The target is a DUF3127 domain-containing protein from Bacteroidales.

Target sequence: MEIKGKIIAVLPVRDGIGKTSGNEWKSREFVLETEESRPQSVCLQLMNANIDRYAVETGMTVHVKFDISARQWDNRWFNTLTAWEVTVIKDKEDVQS

Starting antibody Fv, numbered sequentially along each chain: VH: QVQLQQSGADLVRPGASVKLSCTASGFPISTVFLHWVKQRPEQGLEWIGRIVSLQGMIKYAPKFQDKATLTADTSSNTAYLQLSSLTSEDTAVYYCGRDEMLDSWGQGTTLTVSS VL: DIVMTQSQKLMSTSVGDRVSITCKASQILKNNLAWYQQKPGQSPKPLIYLARNRFTGVPDRFTGSGSGTDFTLTINNVQSDDLADYFCLQYLSKRRTFGAGTKLELK

Predicted complex (target, then binder):
């Protein structure tokens, strides 16, 4: 799946250990504002090596390729959007004085 | 663990150039935003610039555009700040910092420029 | 450039007090503001990102607040270990700018 938008937030890298696999993981979440007439906020994550492959910064306009998956917790379902490619369309702007 | 290890203190003459280093552990330096910051004694922090060498993204503050050169060496996982035409105004502590919010800082390198 | 103003250069306090350190931006930041602590001879230590979120390992007595142009770092129940310089950073622009810092000292 693909989406375009402007990055409005980038969170610090988190790490942990997968409960099922027992493997270490790293995740970086970032929030994208869509380019539609009614912009929506979309939270995506970069996992493991992709954190290092794709540097993201607030203010960039990006094209993101991602997968969607869901997990169940306490009878609720939560979506996770995992980015596997990030292309910078427009870099962060300098703020005019 | 994530660490940034900077080169040791340096004493240099005016008019010379110096190359300060920042070696990363726990991540590839070439793919993150790596910032350089100047702190003069009893003064605040001044942002010099940042580099993401793999993406070709380098930006300098206007004050440092003719003073500083940012590079990185993937094979040694080391970023460099080169300062040219040194004057007493370049006497400071220099820090490297990781990512847009500077969530990890090096220990700092003291540079002294004296005649 | 976005000018960051910390009007308080020096603040005197006592252990157990509540202290508020202010930072004002010359334009609206969209919460792209961070706070750092620096002790003499040490590098800055990250405290707050996105105006109000604590970095991992930062004690709960440190809180960030504010929006737009006016931001505050509040230290509740000040400890002797909290005596340091405190800086704000804006990261809305590629060209980062810092506040000049506020020194917190013991009365």
């Amino acid at each position: 799946m693909e989406i375009k938008g402007k990055i409005i937030a980038v969170l610090p890298v988190r790490d942990g250990i997968g409960k099922t696999s027992g493997n270490e993981w790293k995740s970086r979440e970032f929030v994208l504002e869509t380019e539609e007439s009614r912009p929506q906020s979309v939270c995506l994550q970069l996992m493991n090596a992709n954190i290092d492959r794709y540097a993201v910064e607030t203010g960039m306009t990006v094209h993101v390729k991602f997968d969607i998956s869901a997990r169940q917790w306490d009878n609720r379902w939560f979506n996770t959007l995992t980015a596997w490619e990030v292309t910078v369309i427009k870099d962060k702007e300098d703020v005019q004085s | 663990q994530v660490q940034l290890q900077q080169s040791g203190a340096d004493l240099v003459r005016p008019g010379a150039s110096v190359k300060l280093s920042c070696t990363a552990s726990g991540f590839p330096i070439s793919t993150v935003f790596l910032h350089w910051v100047k702190q003069r004694p009893e003064q605040g922090l001044e942002w010099i610039g940042r580099i993401v060498s793999l993406q070709g993204m380098i930006k300098y503050a206007p004050k440092f555009q003719d003073k500083a050169t940012l590079t990185a060496d993937t094979s040694s996982n080391t970023a460099y700040l080169q300062l040219s035409s040194l004057t007493s105004e370049d006497t400071a502590v220099y820090y490297c910092g990781r990512d847009e919010m500077l969530d990890s800082w090096g220990q700092g390198t003291t540079l002294t420029v004296s005649s | 450039d976005i000018v960051m103003t910390q009007s308080q250069k020096l603040m005197s306090t006592s252990v157990g007090d509540r202290v508020s350190i202010t930072c004002k931006a010359s334009q609206i930041l969209k919460n792209n503001l961070a706070w750092y602590q620096q002790k003499p001879g040490q590098s800055p230590k990250p405290l707050i990102y996105l105006a109000r979120n604590r970095f991992t390992g930062v004690p709960d007595r440190f809180t960030g607040s504010g929006s737009g142009t006016d931001f505050t770092l509040t230290i509740n129940n000040v400890q002797s270990d909290d005596l340091a310089d405190y800086f704000c950073l804006q990261y809305l622009s590629k060209r980062r700018t810092f506040g000049a810092g506020t020194k917190l000292e013991l009365k």

All structures and binding changes here come from a computational model that predicts and assesses interfaces; none is measured.

## Step 1: CDR-H1 and CDR-L1

Heavy-chain T31G and light-chain K30R together rank better than the start, giving the new template, the design on which further changes are made. The start has no reliably predicted binding arrangement to compare with. Now heavy-chain G31 lightly brushes target I51, D52 and A55, while light-chain R30 rests against target I8 and forms a salt bridge with E33. Arginine suits such a spot, offering both a packing surface and a positive charge, but either change could account for the gain.

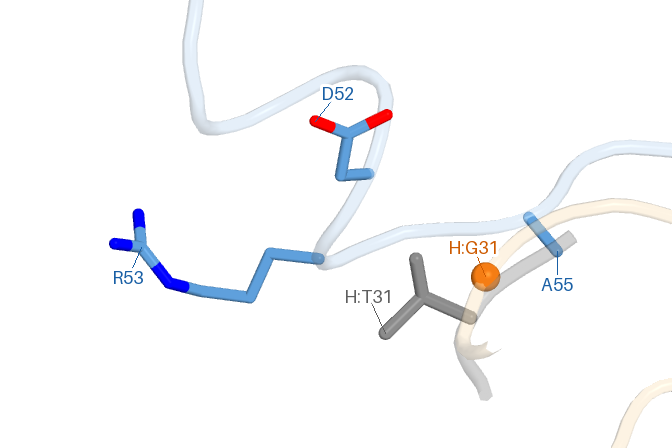
Heavy-chain T31G near target D52, R53 and A55, with the old side chain gray, the new one orange and target residues blue. The close-ups each come from a single predicted structure, whose polar contacts are dashed; a bond that most other predictions lack is treated as absent in the text.

## Step 2: CDR-H2 and CDR-L2

With heavy-chain L54N and light-chain L50M, predicted affinity is higher, and both are kept. Heavy-chain L54 lay against target R53; the asparagine instead hydrogen-bonds to the backbone of D52 and R53. Light-chain position 50 trades packing on target L11 for a glancing contact with A9, and heavy-chain P28 loses its contact with target D52. The new hydrogen bonds may outweigh the lost packing.

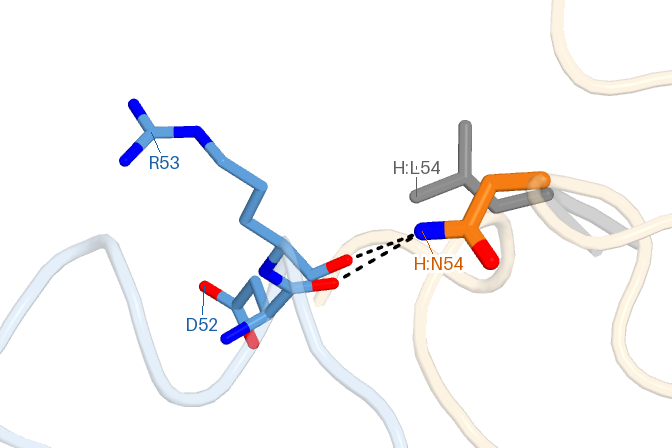
Heavy-chain L54N beside target D52 and R53.

## Step 3: CDR-H1 and CDR-H3

Heavy-chain F33M and D99E come out far behind in the prediction and are dropped. In the template, heavy-chain F33 covers target A55, V56, E57 and M60, and heavy-chain D99 forms a salt bridge with target R28. The variant cannot be placed with confidence. Since hydrophobicity and charge are preserved, ring shape or side-chain length probably matters.

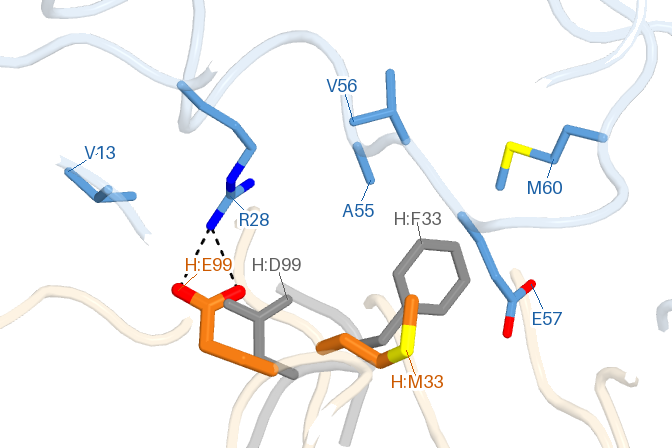
Heavy-chain F33M and D99E with target V13, R28, A55, V56, E57 and M60.

## Step 4: CDR-H2

Heavy-chain R50N with N54D ranks far worse, so the template stays. Heavy-chain R50 had salt bridges to target E57 and D94, and heavy-chain N54 bonded to the backbone of target D52 and R53. No dependable complex emerges, plausibly because the binder loses a positive charge and gains a negative one opposite an acidic surface.

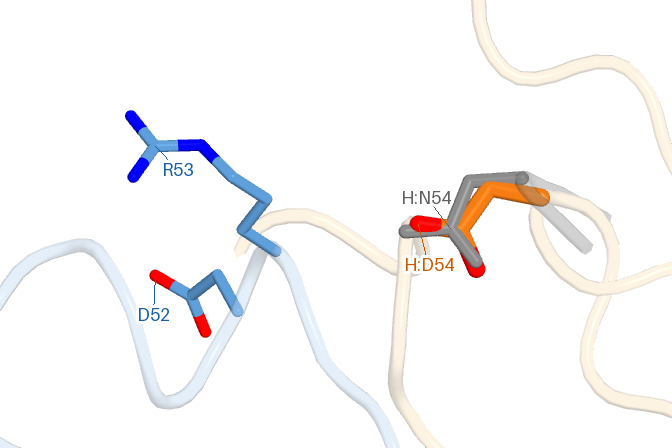
Heavy-chain N54D, laid onto the template's pose, near target D52 and R53.

## Step 5: CDR-H3

Heavy-chain M101T leaves predicted affinity about the same and is not adopted. Methionine lies against target P12, whereas the shorter threonine finds no consistent partner. That contact apparently contributes little.

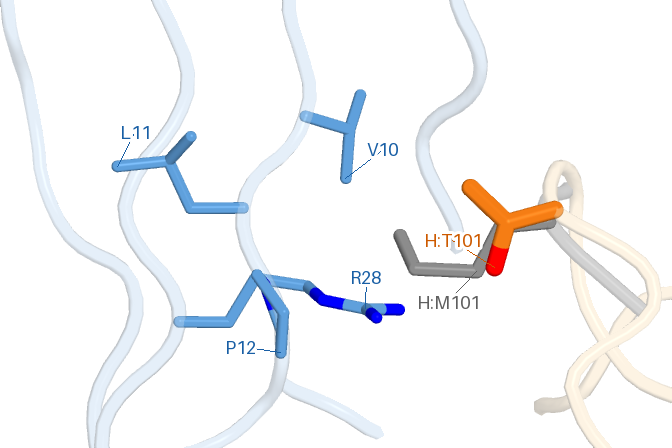
Heavy-chain M101T with target V10, L11, P12 and R28.

## Step 6: CDR-H2 and CDR-L3

The combination of heavy-chain K59D with light-chain Y91R and L92V is predicted to bind far more weakly and is discarded. Heavy-chain K59 had packed against target E93 in a salt bridge, while both light-chain residues only grazed target T58. Aspartate might repel E93, but the variant's placement is uncertain and no single change can be blamed.

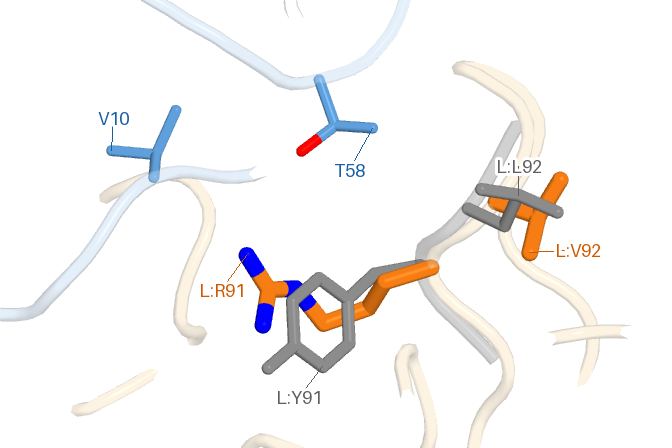
Light-chain Y91R and L92V, laid onto the template's pose, near target V10 and T58.

## Step 7: The heavy-chain loops

After heavy-chain G31R, G56N and D99Q, the modelled interface deteriorates sharply, and none is kept. The glycines had skimmed the target, G31 at I51, D52 and A55, and G56 at V95 through S97. Larger residues may crowd these places, and neutral glutamine cannot retain the salt bridge to target R28. Without a trustworthy model of the complex, both explanations are tentative.

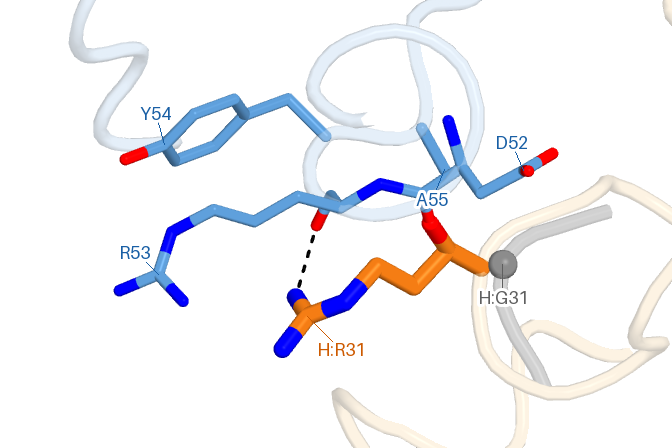
Heavy-chain G31R beside target D52, R53, Y54 and A55.

## Step 8: CDR-L3

Light-chain R95P comes out ahead in the prediction and joins the template. Neither residue steadily contacts the target, so the effect seems indirect, perhaps through proline restricting the loop's shape. Neighboring light-chain K94 switches its salt bridge from target D94 to E57. Meanwhile, heavy-chain E100 comes close to the like-charged E57, and heavy-chain M57 loses contact with target V88. These mixed shifts do not clearly explain the gain.

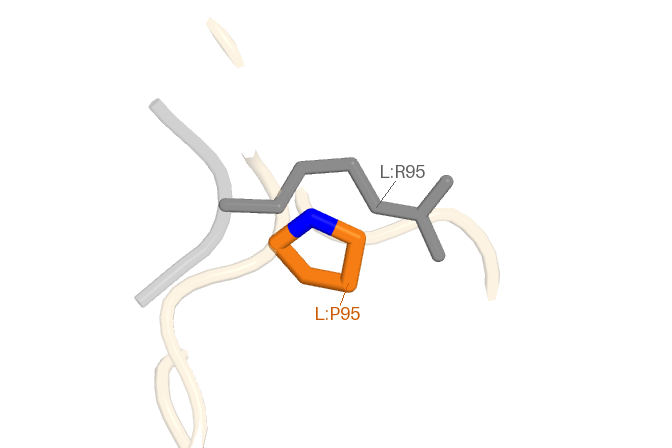
Light-chain R95P, with no target residue close enough to draw.

## Step 9: CDR-L3

Light-chain R96V ranks about level with the template, which keeps arginine. A salt bridge to target E57 disappears, and valine supplies no lasting contact. The bridge may be dispensable because heavy-chain R50 and light-chain K94 also pair with E57.

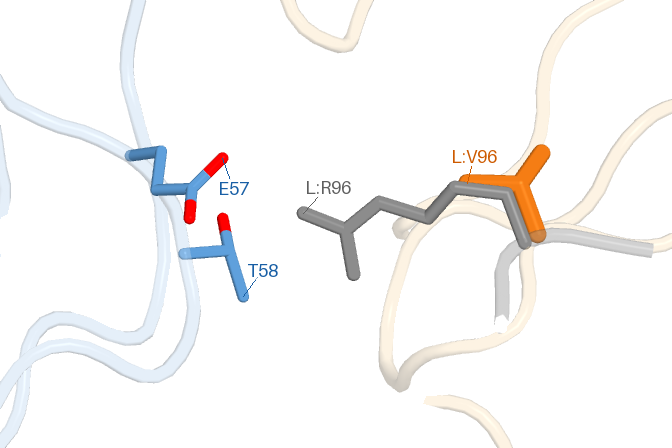
Light-chain R96V near target E57 and T58.

## Step 10: CDR-L3

Predicted affinity is essentially unchanged by light-chain L92I, so leucine stays. These similarly sized side chains both just reach target T58. Heavy-chain K59 gains a hydrogen bond to the backbone of target E93, without evident benefit.

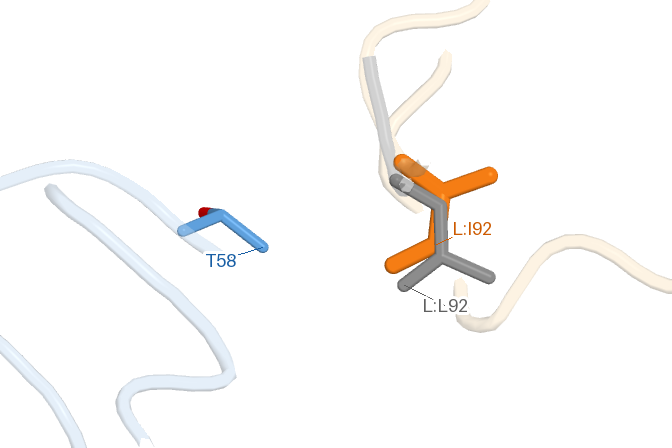
Light-chain L92I beside target T58.

## Step 11: CDR-L2

Light-chain M50V gives far lower predicted affinity and is rejected. In the current template, methionine sits against target A9, while valine makes no steady contact. Short and branched near the backbone, valine probably cannot reach this target strand.

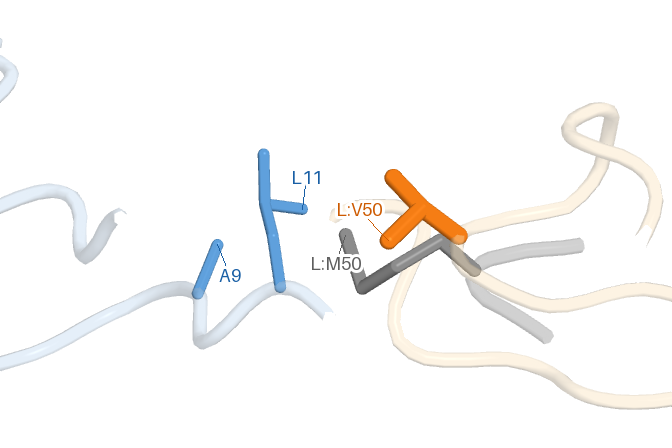
Light-chain M50V with target A9 and L11.

## Step 12: CDR-H1 and CDR-L3

Heavy-chain G31L and F33N, together with light-chain R96K, rank far worse, leaving the template as it is. The variant has no convincing binding arrangement. Losing the aromatic ring over target A55, V56, E57 and M60 is a plausible cause, as is added bulk near target D52. Light-chain R96K is less suspect, since the salt bridge from that position seemed dispensable in step 9.

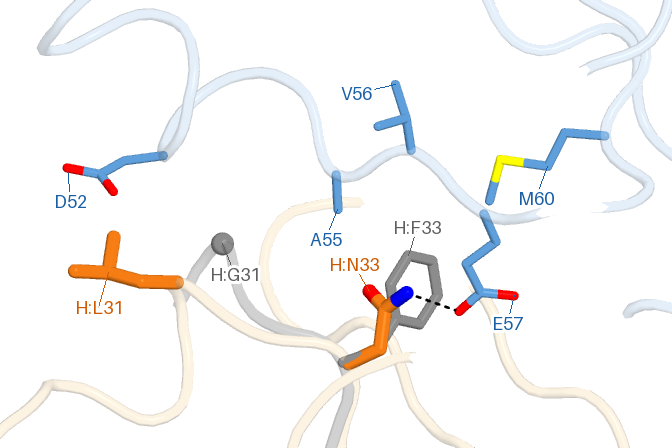
Heavy-chain F33N and G31L with target D52, A55, V56, E57 and M60.

## Step 13: CDR-L3

With light-chain L92W, the design is predicted to bind more tightly and becomes the template. Where leucine only grazed target T58, tryptophan packs against both T58 and I8. Its broad ring likely fills space that neither leucine nor isoleucine could.

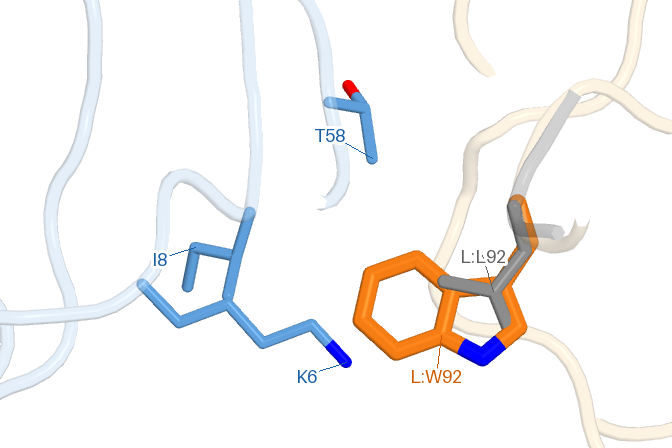
Light-chain L92W among target K6, I8 and T58.

## Step 14: CDR-H2, CDR-L1 and CDR-L2

Heavy-chain V52L comes with light-chain L29V and M50L; the modelled interface improves, and all are carried forward. Heavy-chain L52 turns a marginal contact with target A55 into firm packing. Light-chain L50, restoring the starting residue, reaches target L11 as well as A9. Light-chain position 29 has no steady target contact either way. Fuller hydrophobic packing may explain the gain, though the contributions cannot be separated.

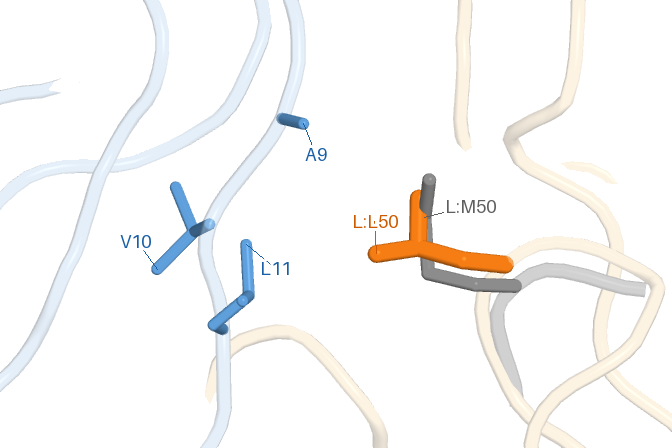
Light-chain M50L beside target A9, V10 and L11.

## Step 15: CDR-H3

Heavy-chain E100F comes out behind in the prediction and is not kept. Phenylalanine retains packing against target V10 and E57, adds T58 and removes the like-charge pairing with E57. However, glutamate's hydrogen bonds to the backbone and side chain of target T58 vanish, and heavy-chain F33 loses contact with target M60. Those losses appear to cost more than relieving the repulsion gains.

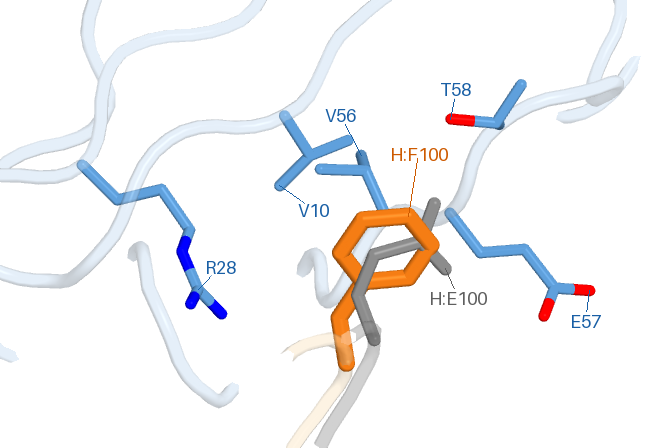
Heavy-chain E100F with target V10, R28, V56, E57 and T58.

## Step 16: CDR-H1 and CDR-L1

For heavy-chain V32Q with light-chain N32Q, predicted affinity is lower, and the template stands. Heavy-chain Q32 hydrogen-bonds to target D52, which valine only brushed. Light-chain Q32 keeps the bond to the backbone of target I8 and adds packing against T58, while heavy-chain K59 gains packing against target E93. These added contacts do not explain the decline.

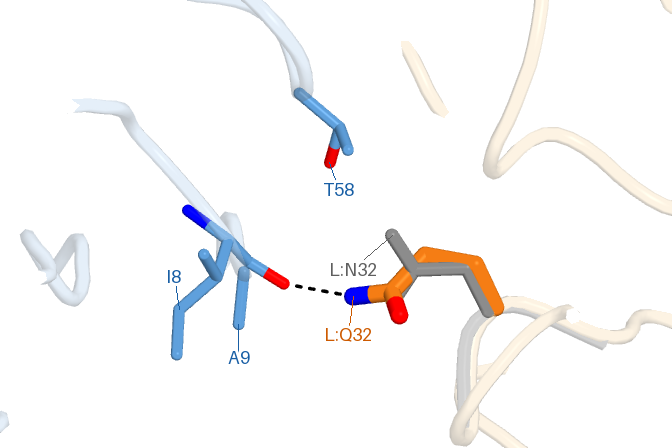
Light-chain N32Q near target I8, A9 and T58.

## The resulting design

The best design is the template from step 14, which ranks far better than the start and has a confidently predicted interface. It carries heavy-chain T31G, V52L and L54N, and light-chain L29V, K30R, L92W and R95P.

Final sequence: VH: QVQLQQSGADLVRPGASVKLSCTASGFPISGVFLHWVKQRPEQGLEWIGRILSNQGMIKYAPKFQDKATLTADTSSNTAYLQLSSLTSEDTAVYYCGRDEMLDSWGQGTTLTVSS VL: DIVMTQSQKLMSTSVGDRVSITCKASQIVRNNLAWYQQKPGQSPKPLIYLARNRFTGVPDRFTGSGSGTDFTLTINNVQSDDLADYFCLQYWSKPRTFGAGTKLELK

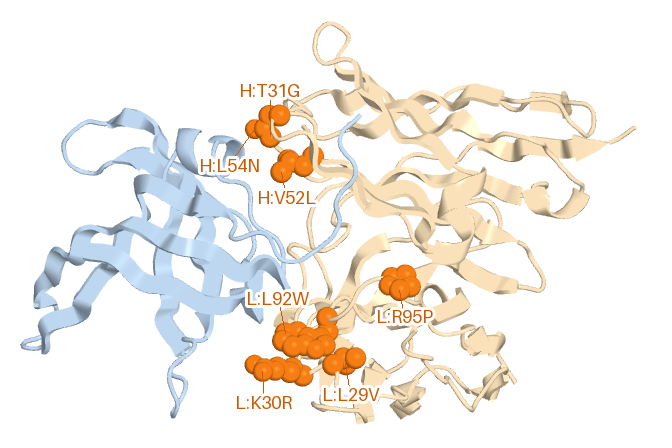
The whole final complex, with the target pale blue, the binder pale orange and side chains that differ from the start as orange spheres.

## What this target wants

Along the target strand from K6 to L11, the predictions favor hydrophobic side chains with reach: tryptophan at light-chain 92 and leucine or methionine at light-chain 50. Proline at light-chain 95 also helps, apparently indirectly. Around target A55, the favored design places aromatic heavy-chain F33 and aliphatic L52.

Its charges are largely complementary: heavy-chain R50 and light-chain K94 meet target E57, light-chain R30 meets target E33, and heavy-chain D99 meets target R28. Heavy-chain N54, I58 and E100 and light-chain N32 hydrogen-bond to the target backbone. Among these charged and hydrogen-bonding positions, only E100 is tested alone.

The predictions argue against valine at light-chain 50 and against trading the hydrogen bonds of heavy-chain E100 for aromatic bulk. Less certainly, because the changes come in groups, they discourage replacing heavy-chain F33, R50 or D99, putting large residues at heavy-chain 31, and adding negative charge opposite the target's acidic residues.